# Fitting a minibinder to a helical surface of a YCII-related protein

Our target is a YCII-related domain-containing protein from Acinetobacter. The site we are looking at is mostly helical, with exposed hydrophobic side chains set among polar and charged ones.

The target sequence is: MYIVELNYLQPLTAVDALLPQHIEWLQQHFAAGHFISAGAKQPRTGGMILVKDMPEAQLKSILQQDPFQQVAEYRINQVQFSRTGTGFEQLQHY

We start from this minibinder of 86 residues: MVEIEELKGKVVARIRLKGRRIFVILVRYEGDKSYNLQYDYNEKIVVFKVYDDENLIYEEEEDVGDLSEEELLRLAEEYYEEYKSR

Structure prediction before any mutation:
């Protein structure tokens, strides 16, 4: 699976102007089965997206559709989870 | 394509993605709340949205036809004032 970190490069006022379109993009890719989870960082300096395993070119194409490209930088880490707590075993199969 | 600018003291975004043309007005940003009006040039609808942090807590949609940016700025203010009056 991929762990995608967003770090905001613009004030939250600019980020929030794009937030409705960013959420629509998230919903599209949740519905498509690409995204596992997403959330804001604490403190709100960016966000995190958990993405199912896929070709890296496909992931990059998906990320280029994000309106937040104008206000954030993206860092991609790929991981295969080999260990999970009880009840979280699905994480090993993404 | 996304362009962010200031228009009459408000942050606005112009979004062109996959054949959609959308104009977003950030009406207010107060504490953890943001108040947005979005207009879809293709569908001719507005959607007023209120987020608490990043959670959508209110949404209202209206078919409005063709409106200018100035008209949309005025409409955004009206939606915010009506929402706050509740």
């Amino acid at each position: 699976m991929y762990i995608v970190e967003l770090n905001y490069l613009q004030p939250l006022t600019a980020v929030d102007a794009l937030l409705p379109q960013h959420i629509e993009w998230l919903q599209q890719h949740f519905a498509a089965g690409h995204f596992i989870s997403a959330g804001a960082k604490q403190p709100r300096t960016g966000g995190m997206i958990l993405v199912k395993d896929m070709p890296e070119a496909q992931l990059k194409s998906i990320l280029q559709q994000d309106p937040f490209q104008q206000v954030a930088e993206y860092r991609i880490n790929q991981v295969q989870f080999s260990r999970t707590g009880t009840g979280f075993e699905q994480l090993q199969h993404y | 394509m996304v362009e962010i600018e200031e228009l009459k003291g408000k942050v606005v975004a112009r979004i062109r993605l996959k054949g959609r043309r959308i104009f977003v007005i950030l009406v207010r940003y107060e504490g953890d709340k943001s108040y947005n009006l979005q207009y879809d040039y293709n569908e001719k609808i507005v959607v007023f949205k209120v987020y608490d942090d990043e959670n959508l807590i209110y949404e209202e949609e209206e078919d409005v036809g063709d409106l200018s940016e100035e008209e949309l700025l005025r409409l955004a203010e009206e939606y915010y004032e009506e929402y706050k009056s509740r």

Every structure and every effect on binding that I describe is a computed prediction, with no laboratory measurement behind it. A script chooses the replacements, all in the binder, and we compare each design with the reference, meaning the best design so far.

## The strands facing the target's helices

We begin on the binder's second strand with isoleucine 15 to glutamine, which is predicted to be severely damaging. The isoleucine rests against the target's Leu18 and Gln21; with glutamine, the binder cannot be placed reliably. A polar amide is probably a poor partner for that leucine.

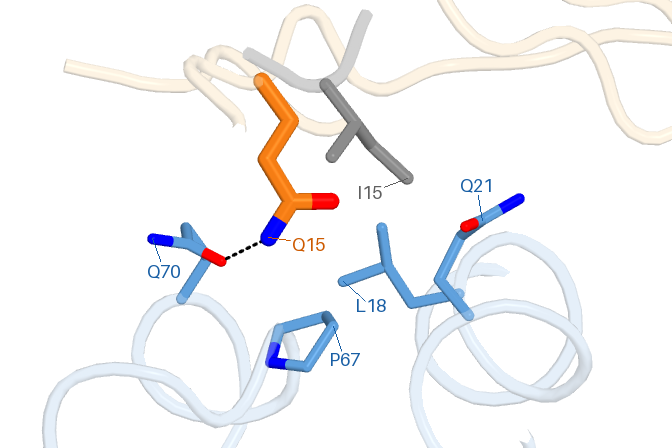
Isoleucine 15 to glutamine, with the old side chain gray, the new one orange, and target Leu18, Gln21, Pro67 and Gln70 blue. Only one of the repeated predictions is pictured each time, with dashes for its possible hydrogen bonds; some don't hold up in repeat predictions, and the text doesn't count them.

What about isoleucine 15 to tyrosine? This is predicted to be damaging, though less so. Again no dependable arrangement emerges, and I infer that the space beside target Leu18 and Gln21 suits a compact hydrocarbon better than a large ring.

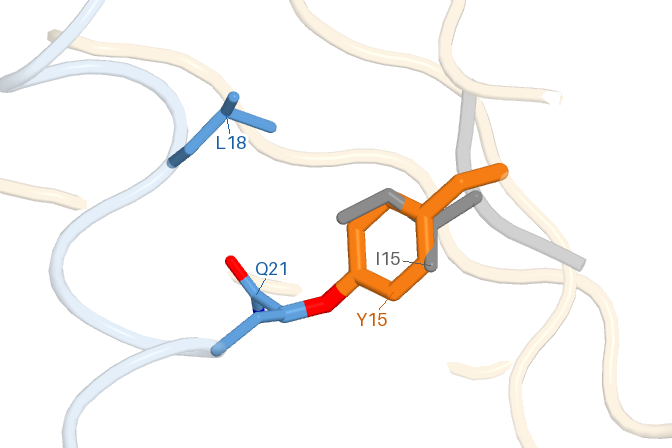
Isoleucine 15 to tyrosine, beside target Leu18 and Gln21.

The next design combines valine 2 to isoleucine, asparagine 36 to tyrosine, glutamate 43 to lysine and glutamate 54 to methionine. Together they are predicted to be strongly advantageous, and all four enter the reference. On the first strand, Ile2 keeps the valine's contacts with target Leu18, Pro67 and Gln70. On the fourth, Tyr36 still meets target Pro20, but also lies against Asp16 and hydrogen-bonds to its backbone.

In a binder loop, Met54 gives up a salt bridge to target Arg44, keeps Leu19 and reaches Ile23, a natural pairing of nonpolar groups. Position 43 has no lasting contact either way. Elsewhere, binder Val11 picks up target Thr13, while binder Leu17 leaves target Pro67. We cannot assign the gain to any one replacement.

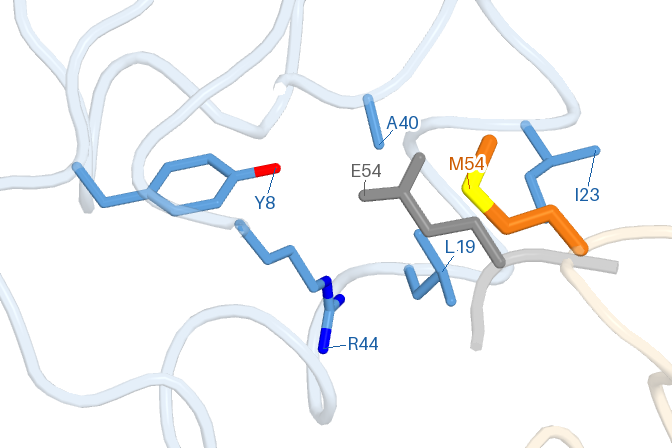
Glutamate 54 to methionine, with target residues including Leu19, Ile23 and Arg44.

Now take alanine 13 to isoleucine, arginine 20 to asparagine, isoleucine 22 to histidine and leucine 26 to arginine. This set is predicted to be severely damaging. In the reference, binder Ala13 grazes target Ala17 and Leu18. On the third strand, Arg20 and Ile22 just brush target Glu24 and Gln21, respectively, and Leu26 leans on target Asp16. The new complex is too uncertain to show which replacement is responsible.

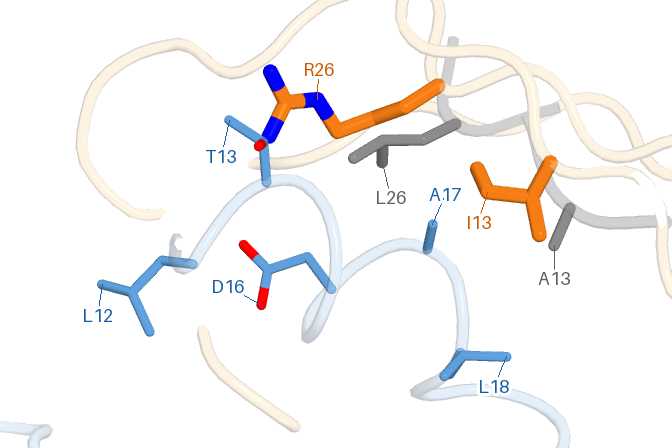
Leucine 26 to arginine and alanine 13 to isoleucine, near target Thr13, Asp16, Ala17 and Leu18.

Back on the first strand, isoleucine 2 to asparagine is predicted to be tolerated, with essentially no change. The asparagine loses target Pro67 but stays against Leu18 and forms hydrogen bonds with Gln70, including through the backbone. Those bonds may offset the lost packing. The reference keeps isoleucine.

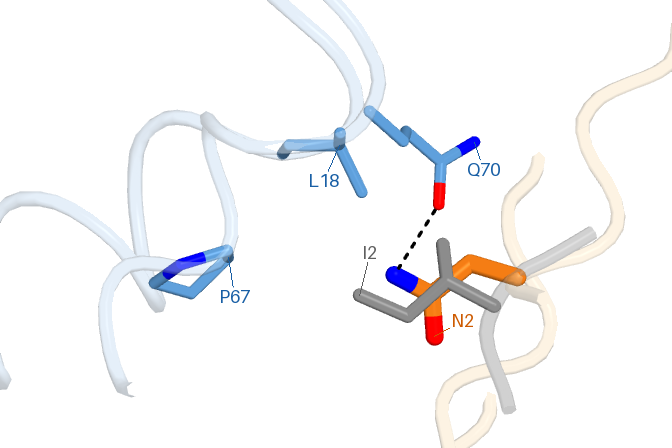
Isoleucine 2 to asparagine, beside target Leu18, Pro67 and Gln70.

On the third strand, leucine 26 to glutamate is predicted to be highly damaging. Where leucine sits against target Asp16, glutamate only skims Thr13, Asp16 and Ala17. The likely cost is looser packing, together with repulsion between two acids.

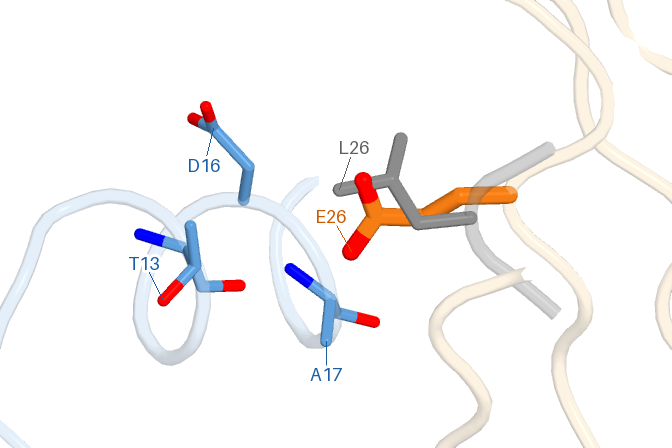
Leucine 26 to glutamate, near target Thr13, Asp16 and Ala17.

## Around the target's Gln21 and Gln65

Moving to the fourth strand, glutamine 38 to tyrosine is predicted to be severely damaging. The glutamine hydrogen-bonds to target Gln21, and with tyrosine there is no trustworthy placement of the binder. A rigid, bulky ring plausibly cannot reproduce that bond in the space available.

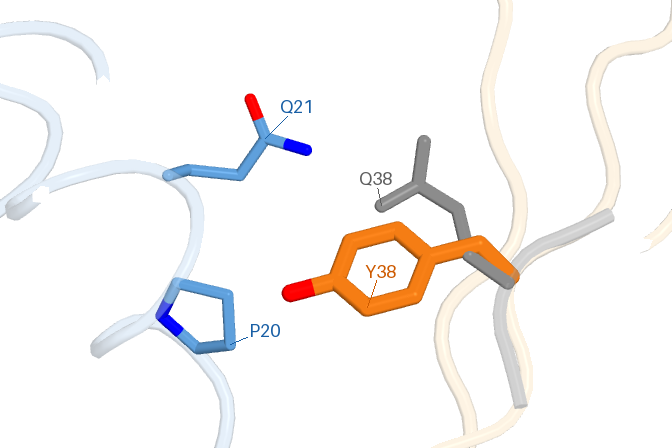
Glutamine 38 to tyrosine, beside target Pro20 and Gln21.

On the second strand, leucine 17 to arginine is predicted to be advantageous. The leucine has no persistent partner in the reference, whereas arginine hydrogen-bonds to the backbone of target Gln65. Its length and its hydrogen-bond donors seem well suited to reaching that carbonyl. We carry Arg17 forward.

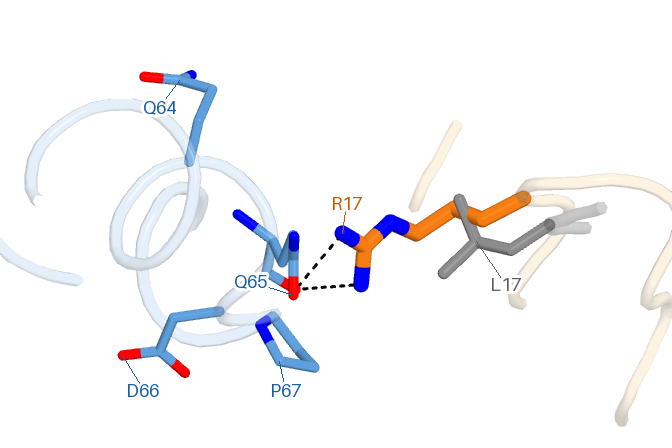
Leucine 17 to arginine, with target Gln64, Gln65, Asp66 and Pro67.

## Around the target's Asp16, and out to the sixth strand

Next come arginine 17 to tyrosine, arginine 20 to asparagine, tyrosine 29 to histidine and tyrosine 36 to tryptophan. The combination is predicted to be severely damaging. It alters the binder's link to target Gln65, a salt bridge that binder Arg20 makes with target Glu24, and both tyrosines lying against target Asp16. With no reliable structure for this design, the individual effects remain unresolved.

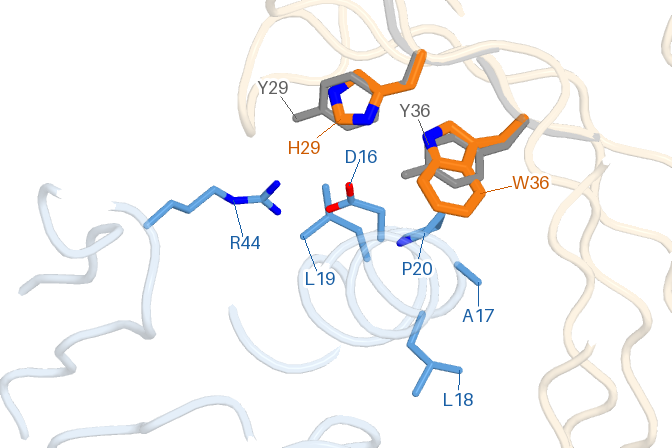
Tyrosine 36 to tryptophan and tyrosine 29 to histidine, laid onto the reference's pose near target Asp16, Pro20 and Arg44.

By itself, tyrosine 29 to lysine is predicted to be advantageous, and it joins the reference. This third-strand position trades ring packing against target Asp16 for a salt bridge with it. The lysine also comes near the positive target Arg44, and binder Ile22 loses touch with target Gln21. Charge pairing is one possible explanation, and removal of the ring is another.

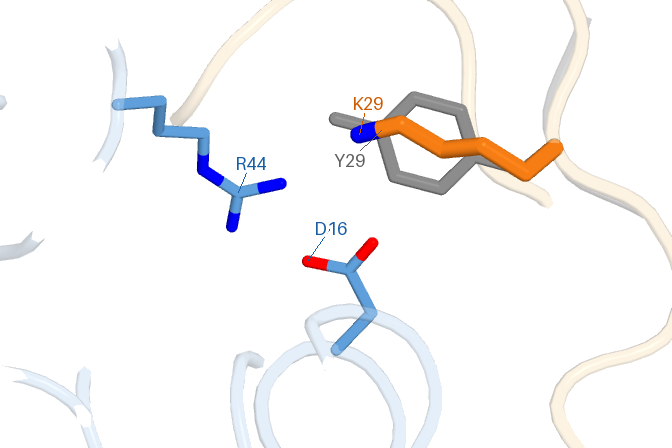
Tyrosine 29 to lysine, with target Asp16 and Arg44.

Out on the sixth strand, glutamate 59 to lysine is predicted to be tolerated, making no real difference. Neither side chain holds a contact with the target, which probably explains why reversing the charge matters so little. The reference stays as it is.

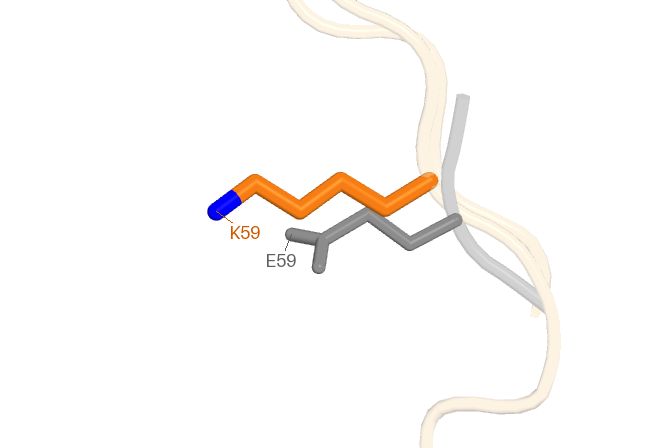
Glutamate 59 to lysine, with no target residue near enough to draw.

Consider now isoleucine 2 to methionine, isoleucine 4 to methionine, arginine 17 to histidine and tyrosine 36 to leucine. This design is predicted to be highly damaging. Binder Met4 preserves contact with target Ala14 and Leu18, but binder Met2 loses target Pro67. The histidine drops the bond to target Gln65, and the leucine touches target Ala17 and Pro20 without bonding to Asp16. A salt bridge from binder Lys49 to target Glu24 also disappears. These losses may well add up.

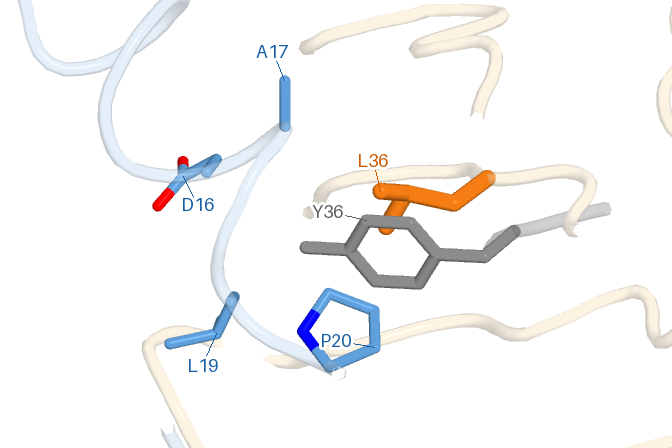
Tyrosine 36 to leucine, with target Asp16, Ala17, Leu19 and Pro20.

What happens with lysine 29 to asparagine? It is predicted to be tolerated, about level with the reference. Asparagine hardly reaches target Asp16, so the salt bridge looks dispensable. Perhaps the earlier gain comes from removing tyrosine, or perhaps losing the bridge is balanced by less repulsion from target Arg44. We retain lysine.

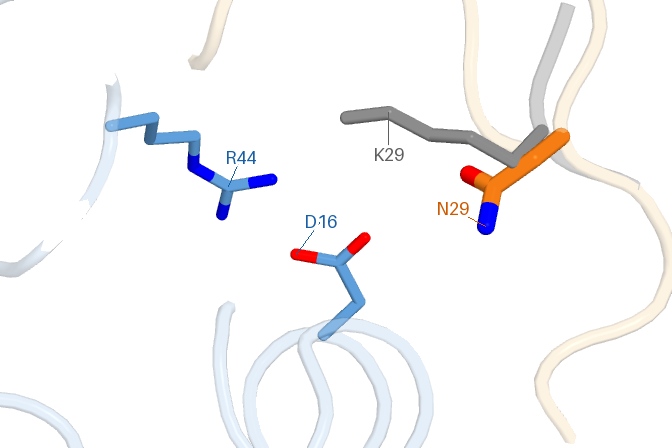
Lysine 29 to asparagine, with target Asp16 and Arg44.

## Across the sheet, from the target's Ile23 to its Gln70

Another design brings together valine 11 to asparagine, isoleucine 15 to tyrosine, tyrosine 51 to methionine and methionine 54 to leucine. It is predicted to be severely damaging. Binder position 11 nearly lets go of target Thr13, position 15 loses target Gln21, and position 51, on the fifth strand, keeps target Ile23 but loses Pro20. The new leucine still meets target Leu19 and Ile23.

The whole binder also shifts, and its Arg17 no longer bonds to target Gln65. Since tyrosine at position 15 is unfavorable alone, it probably contributes here.

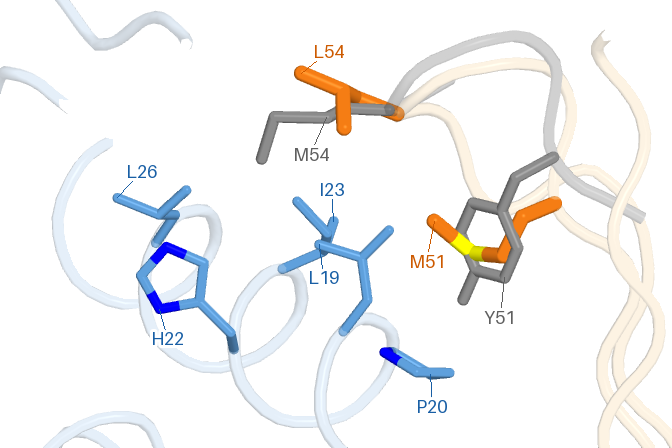
Methionine 54 to leucine and tyrosine 51 to methionine, with target residues including Leu19, Pro20 and Ile23.

We return to leucine 26 to glutamate, now with Arg17 and Lys29 in the binder. Once more it is predicted to be highly damaging. A nonpolar contact with target Asp16 gives way to a negative charge close to that acid, which supports repulsion as part of the explanation.

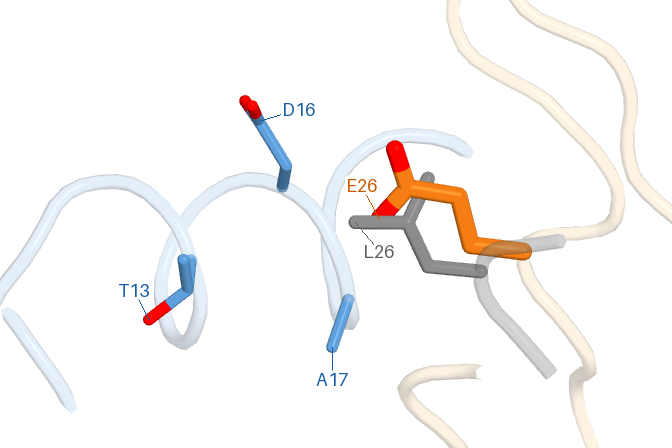
Leucine 26 to glutamate in the current reference, near target Thr13, Asp16 and Ala17.

On the first strand, isoleucine 2 to serine is predicted to be damaging. Serine makes a backbone hydrogen bond with target Gln70 but gives up the packing against Leu18, Pro67 and Gln70. Recall that the tolerated asparagine still reaches target Leu18; serine may simply be too short.

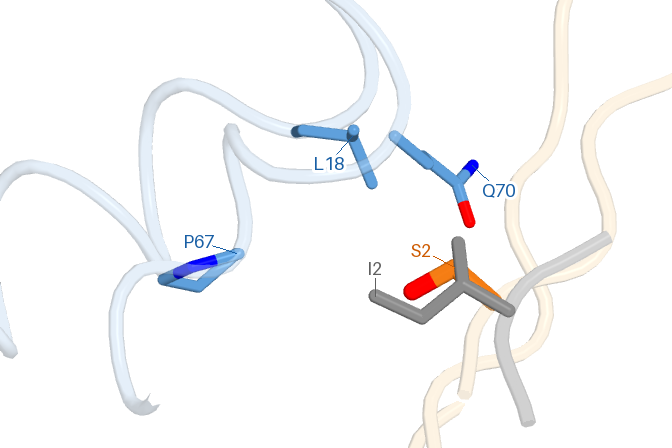
Isoleucine 2 to serine, beside target Leu18, Pro67 and Gln70.

## The interface as a whole

The best design carries Ile2, Arg17, Lys29, Tyr36, Lys43 and Met54, a combination predicted to be strongly advantageous over the start, with a confidently modelled interface.

Its sequence is: MIEIEELKGKVVARIRRKGRRIFVILVRKEGDKSYYLQYDYNKKIVVFKVYDDMNLIYEEEEDVGDLSEEELLRLAEEYYEEYKSR

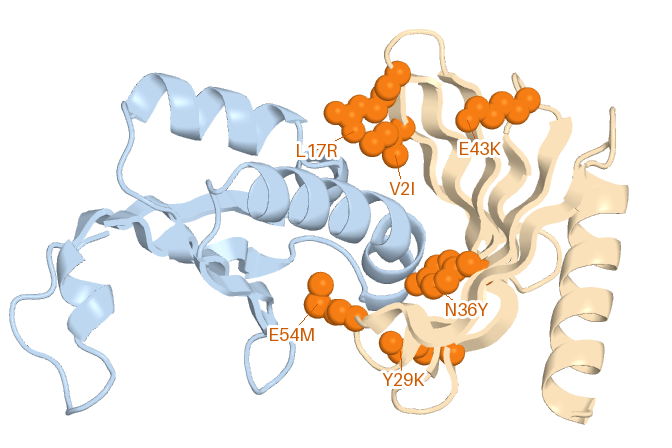
The final complex, with the target pale blue, the binder pale orange and side chains that differ from the start as orange spheres.

So what does this target want? The predictions favor aliphatic side chains around target Leu18, supplied by binder Ile2, Ile4 and Ile15, although position 2 also accepts asparagine. Binder Tyr36, Tyr51 and Met54 cover target Leu19, Pro20 and Ile23, though none is tested alone. Among polar contacts, they favor binder Gln38 opposite target Gln21 and binder Arg17 reaching the backbone of target Gln65. Near target Asp16, they favor leucine at binder position 26 and either lysine or asparagine at 29.

They argue against an acid at binder position 26, glutamine or tyrosine at 15, tyrosine at 38, and a side chain as short as serine at 2.